Interviewer: What is the target?

Designer: An Fe-S metabolism associated domain protein from Microbacteriaceae. Its site is mostly helical, a hydrophobic patch with polar and acidic edges, and the partner is a 94-residue minibinder.

Interviewer: The target sequence is MEECQSPVFMFVEVVDGDVHVHAQAPAEAPTSRGFASILAQGLEGLPAEEVLAVPDDYPSTIGLDAAVSPLRMRGMTAMLGRVKRQVRERLAG

The binder starts as MDKEIKKLVEEIYGKDKDVDKKYAVLTAKFLLLFLRYFPSSEEEALKTAEKINLASLKKNPSLRPKNVKTEKEIKEFAKKIAKKLVKLWKILNQ

Modelled complex:
Amino acid sequence: MEECQSPVFMFVEVVDGDVHVHAQAPAEAPTSRGFASILAQGLEGLPAEEVLAVPDDYPSTIGLDAAVSPLRMRGMTAMLGRVKRQVRERLAG
Amino acid sequence: MDKEIKKLVEEIYGKDKDVDKKYAVLTAKFLLLFLRYFPSSEEEALKTAEKINLASLKKNPSLRPKNVKTEKEIKEFAKKIAKKLVKLWKILNQ
């Protein structure tokens, strides 16, 4: 049984060493949609090694916690982790 | 956007060799995207950017130029960056 909040679909490709991020979130979840879009656009086109070098807690280290609730910060951090996991999986193949 | 952000980082940091400019570019890009996807008035965007920048500079000494050391200087630098970011934010929201 699933216990997660609104689903965010994230699909990561690595093409010639560069990361491409595709994200979809339901219209009913505009905050999640916004964070998914920020991550997708922010990481788009970066070398895979540079994406992996982004700290796992990057949203907090860059100061977004000054403007974003703890719950939303956890969500954004989890999405970054999902992107980094997929990058590692693509590189392992 | 990427060219504009790279230009902004170069304008802010110039030839300071100790600043991690690649990290600064990524960080500025994320903040600009945040302000763009969570729309607010120009006044709110400026206050938000300043608050985030101050937190970021406190956590990341590598984003501070050599001549930005005291708490007063850090706050002034955070405000300077926020003003430049909001100018770019306004252009992107046209």

How do they meet?

Designer: The binder's second helix lays F30, F34 and F38 against the target, while its third runs along target residues 60 to 67. All structures and outcomes here are computed, not measured. Each mutant is built on and compared with the reference, the best design so far.

Interviewer: Take these binder mutations: L to I at position 26, R to H at 36, F to L at 38 and K to E at 51.

Designer: Computed binding goes down sharply. I26 trades target Y58 for L46, and L38 loses the phenylalanine's hold on target T31, G34, F35 and I38. Positions 36 and 51 had little contact to lose.

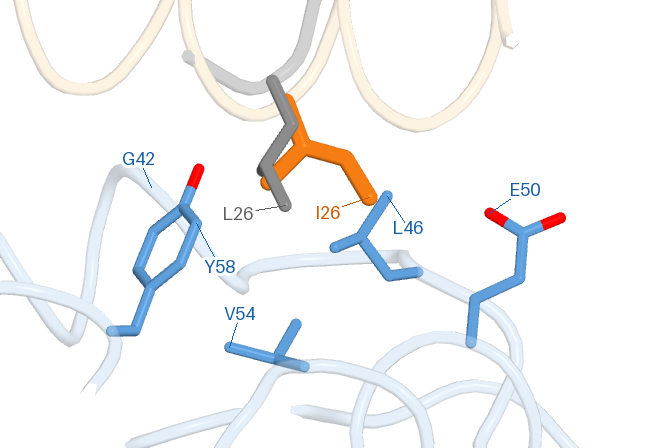
L to I at 26 near target L46 and Y58, with the old side chain gray, the new orange and the target blue. The close-ups each come from a single predicted structure, whose polar contacts are dashed; the text goes by what most predictions agree on, which may be fewer bonds.

Interviewer: What about F to L at position 38 with K to W at 51?

Designer: The modelled interaction gets weaker. W51 still meets target A66, but L38 again finds no steady contact, suggesting leucine cannot fill the ring's place.

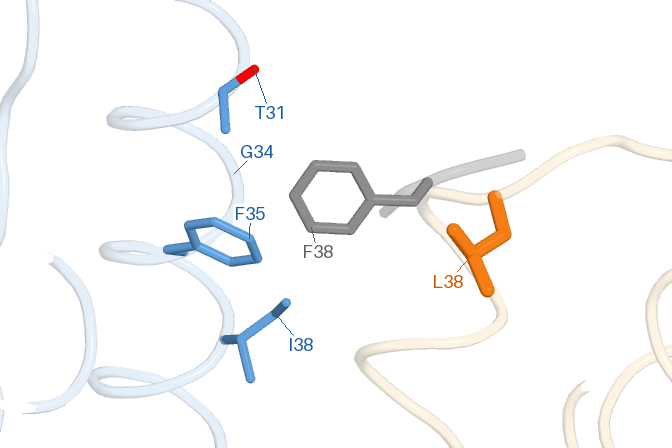
F to L at 38, with target T31, G34, F35 and I38.

Interviewer: F to L at position 30 and F to E at 38?

Designer: That is predicted to be deleterious. L30 no longer reaches target L39, L43 or M76. E38 forms a salt bridge with target R72, apparently too little to replace the lost packing.

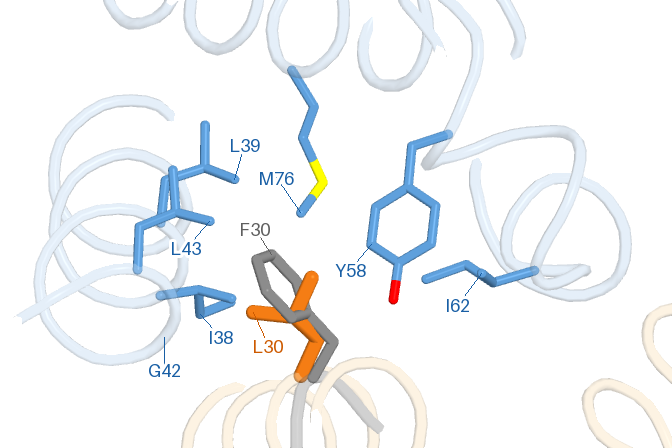
F to L at 30, with target L39, L43 and M76.

Interviewer: L to I at position 33 and F to W at 34?

Designer: Computed binding falls steeply. I33 keeps the same partners, while W34 loses target F35 and binder F38 loses target T31. These small changes don't fully explain the drop.

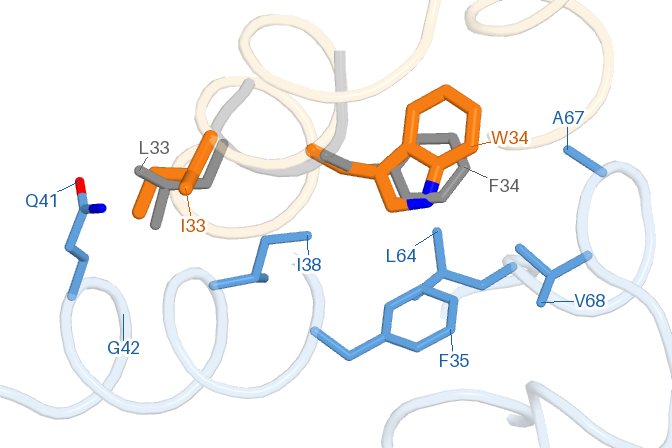
F to W at 34 and L to I at 33, with target F35, I38 and Q41.

Interviewer: K to D at position 22, Y to K at 23, T to I at 27 and F to L at 30?

Designer: They are predicted to be very damaging. The salt bridge to target E50 disappears, as do threonine's hydrogen bonds to target Y58. K23 only grazes Y58, and L30 retains just Y58 and I62.

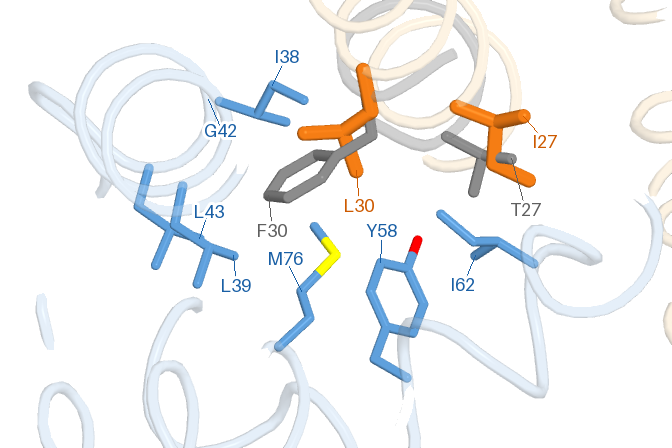
F to L at 30 and T to I at 27, with target Y58 and I62.

Interviewer: Y to A at position 23 and F to W at 38?

Designer: The pair is predicted to be neutral, so the reference stays. A23 gives up target Y58, while W38 keeps all the phenylalanine's partners. Another aromatic ring seems to fit there.

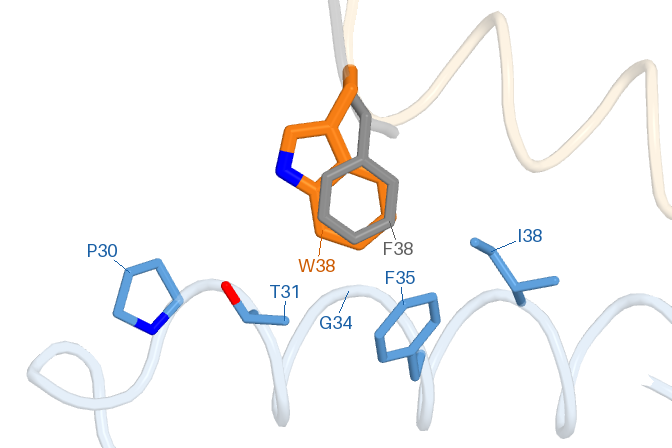
F to W at 38, with target T31, G34, F35 and I38.

Interviewer: T to Y at position 27 and R to P at 36?

Designer: The modelled interaction gets much weaker. Y27 still meets target I62 but loses the hydrogen bonds to Y58. Proline, lacking a backbone NH, may also distort the binder's helix.

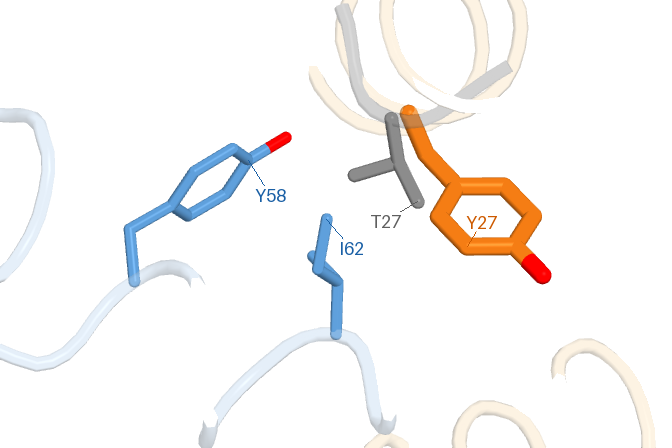
T to Y at 27, with target Y58 and I62.

Interviewer: L to F at position 26, F to S at 34, F to M at 38 and K to R at 59?

Designer: Computed binding goes down. F26 adds target L43, L46 and V54, and R59 keeps the salt bridge to target D65. However, S34 and M38 only brush the surface, which probably outweighs the gain.

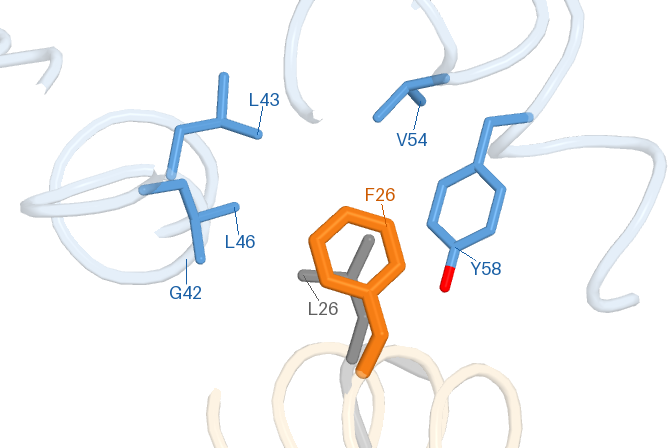
L to F at 26, with target L43, L46, V54 and Y58.

Interviewer: L to A at position 26 and N to Y at 60?

Designer: This mutant is predicted to be strongly deleterious. Little A26 hardly reaches target Y58, and Y60 loses asparagine's hydrogen bond to the backbone of target T61. Binder T27 also drops a hydrogen bond to Y58.

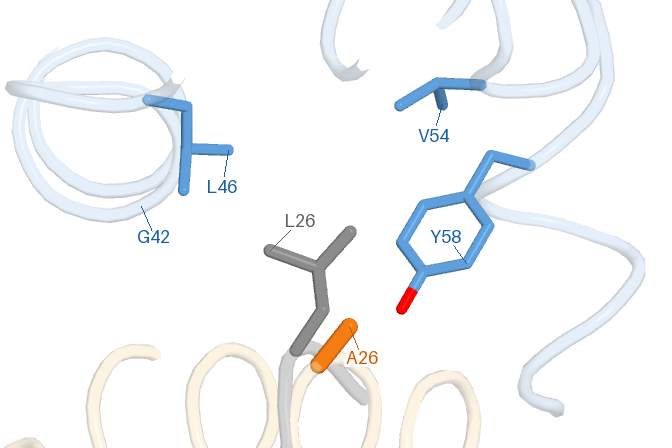
L to A at 26, with target V54 and Y58.

Interviewer: L to E at position 26, Y to R at 37, S to N at 56 and N to D at 60?

Designer: Computed binding plunges. No reliable arrangement emerges, so the new contacts are unknown. Putting charges where L26 and Y37 lay against the target may be costly.

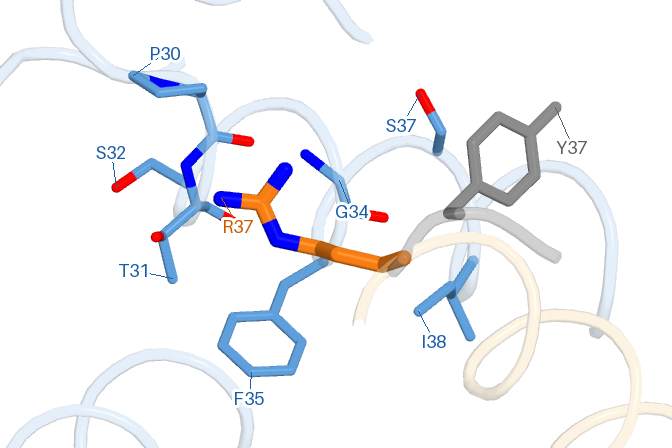
Y to R at 37, overlaid on the earlier design's pose, near target G34, S37 and I38.

Interviewer: F to L at position 34, K to R at 51, I to L at 52 and N to S at 60?

Designer: The modelled interaction weakens. L34 loses target F35, A67 and V68, L52 loses target L64 and A67, and S60 misses the bond to target T61. Even hydrophobic replacements seem to need the original shape.

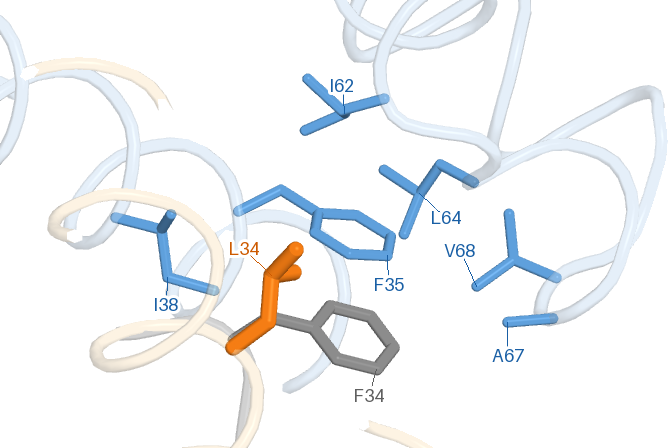
F to L at 34, with target F35, L64, A67 and V68.

Interviewer: L to I at position 31 and L to A at 32?

Designer: These are predicted to be beneficial, and the mutant becomes the reference. Neither leucine had a steady target contact, and I31 merely grazes target I62. Binder L26 gains a backbone hydrogen bond with target Y58, though binder F34 loses target F35. The helix may sit differently, but the contacts leave the gain largely unexplained.

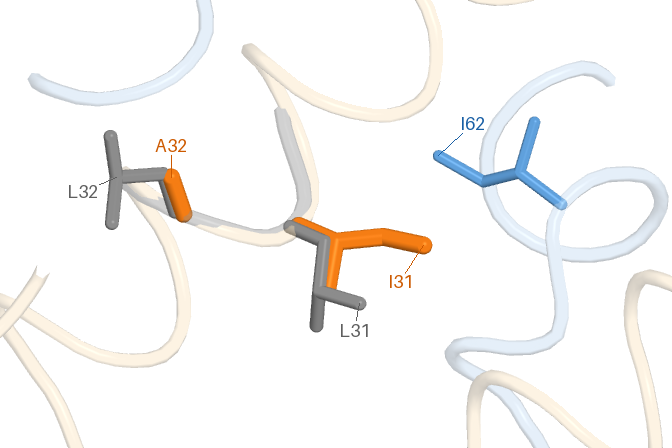
L to I at 31 and L to A at 32, with target I62.

Interviewer: L to A at position 26, F to L at 30, L to K at 33 and S to F at 56?

Designer: Computed binding drops heavily, and the complex cannot be modelled with confidence. Plausibly the smaller side chains underfill the patch, lysine suits target I38 poorly, and phenylalanine forfeits serine's hydrogen bond to the backbone of target I62.

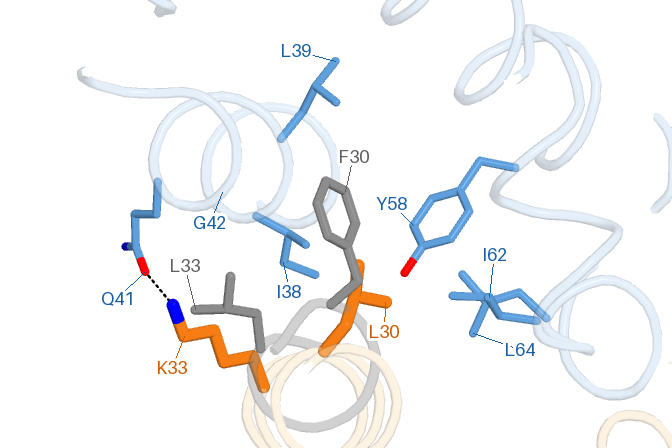
F to L at 30 and L to K at 33, with target I38, Q41 and Y58.

Interviewer: K to F at position 51 and K to A at 59?

Designer: That is predicted to be damaging. Position 51 hardly meets the target either way. A59 loses the salt bridge to target D65 and the hydrogen bond to target S60's backbone, the likelier cause.

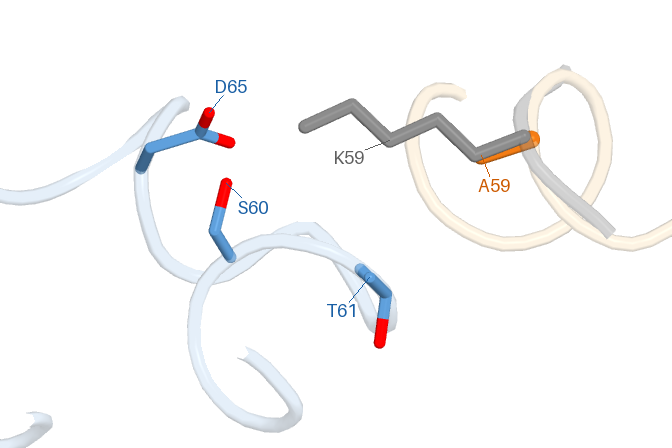
K to A at 59, with target S60, T61 and D65.

Interviewer: K to S at position 29, F to L at 30, L to Y at 33 and S to K at 56?

Designer: The modelled interaction becomes far weaker. S29 and K56 lose hydrogen bonds to the target backbone at Q41 and I62, and L30 lets go of target L39 and L43. Y33 adds only target G42.

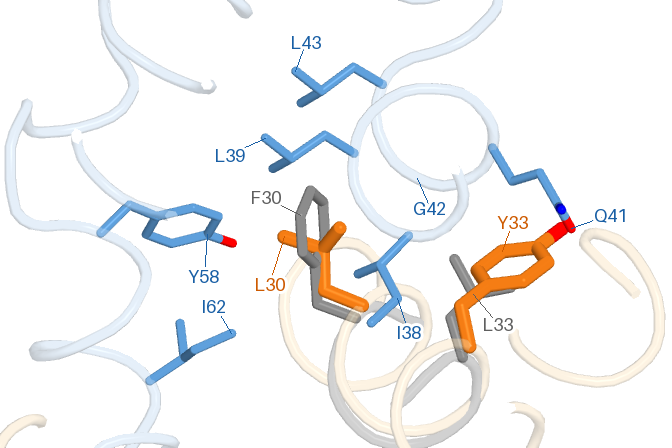
F to L at 30 and L to Y at 33, with target L39, Q41, G42 and L43.

Interviewer: Y to F at position 23, P to M at 39, A to V at 55 and K to R at 59?

Designer: Computed binding goes up, making this the reference. F23 keeps target Y58, V55 keeps G63, and R59 preserves the bonds to S60 and D65. M39 has no steady contact. Binder F34 regains target F35 and binder Y37 now packs against target Q41, so the fit may be closer, though no single mutation can be credited.

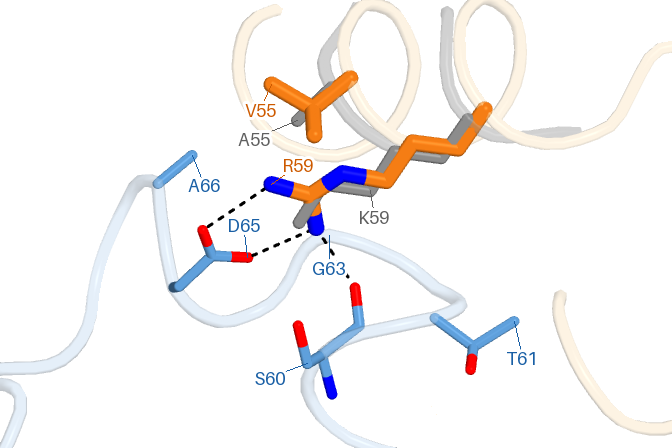
K to R at 59 and A to V at 55, with target S60, G63 and D65.

Interviewer: F to A at position 23, K to E at 29, F to I at 38 and I to L at 52?

Designer: Together they are predicted to be deleterious. A23 leaves target Y58, E29 loses the bond to target Q41's backbone, and I38 only skims the ring's former site. L52 keeps target L64 but loses G63 and A67.

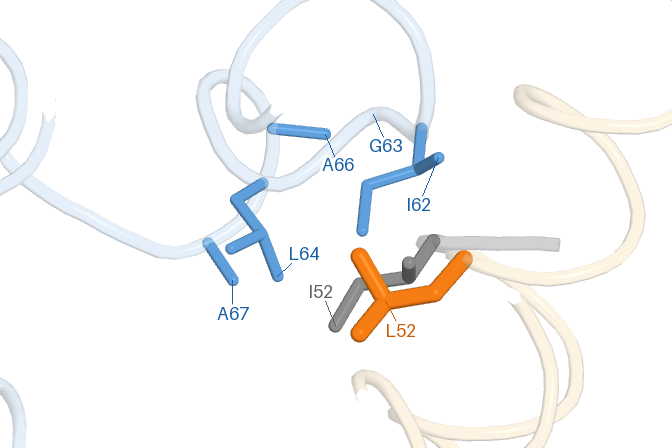
I to L at 52, with target G63, L64 and A67.

Interviewer: K to E at position 22, F to Y at 30, Y to H at 37 and V to I at 55?

Designer: Computed binding goes down a long way. E22 replaces a salt bridge with likely repulsion from target E50. Y30 brings a hydroxyl into a greasy site and loses target G42, L43 and M76. H37 still bonds to target Q41, and I55 adds target A66.

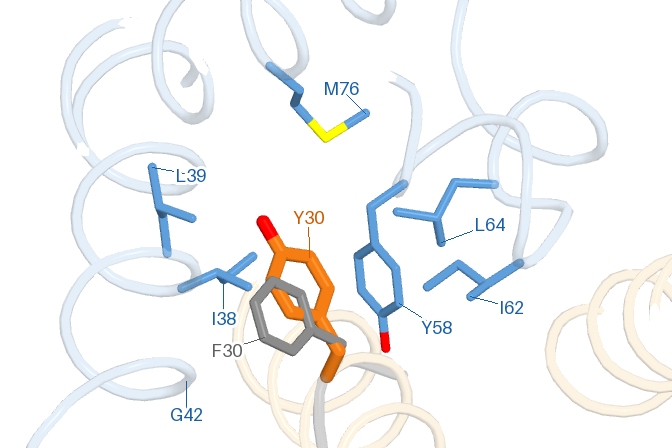
F to Y at 30, with target G42, I62 and M76.

Interviewer: Which design comes out best?

Designer: The one carrying F23, I31, A32, M39, V55 and R59. Its modelled interaction is much stronger than the starting design's, with a confidently predicted interface.

Its sequence is MDKEIKKLVEEIYGKDKDVDKKFAVLTAKFIALFLRYFMSSEEEALKTAEKINLVSLKRNPSLRPKNVKTEKEIKEFAKKIAKKLVKLWKILNQ

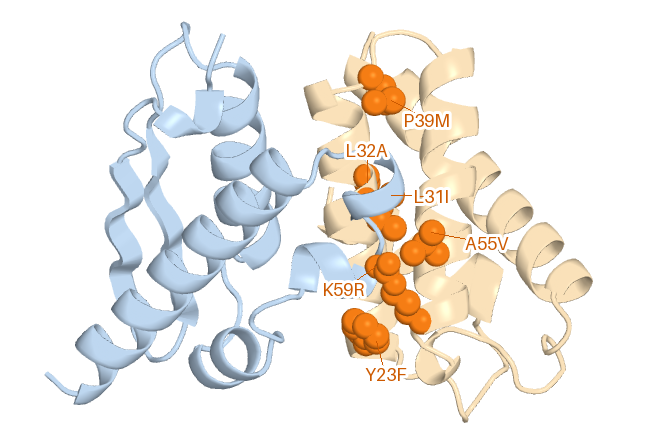
The final complex, target pale blue and binder pale orange, with changed side chains as orange spheres.

Interviewer: What does this target want from a binder?

Designer: Mutations came in groups, so individual preferences are inferred. The predictions favor phenylalanine at binder positions 30 and 34, an aromatic ring at 38, leucine at 26 and 33, tyrosine at 37 and isoleucine at 52 to cover the hydrophobic patch. Around it, they favor positive charges at 22 and 59, facing target E50 and D65, and hydrogen bonds from binder T27, K29, S56 and N60. They argue against shrinking the central rings, putting charge on the hydrophobic face, placing an acid opposite target E50, or trading those hydrogen bonds for bulk.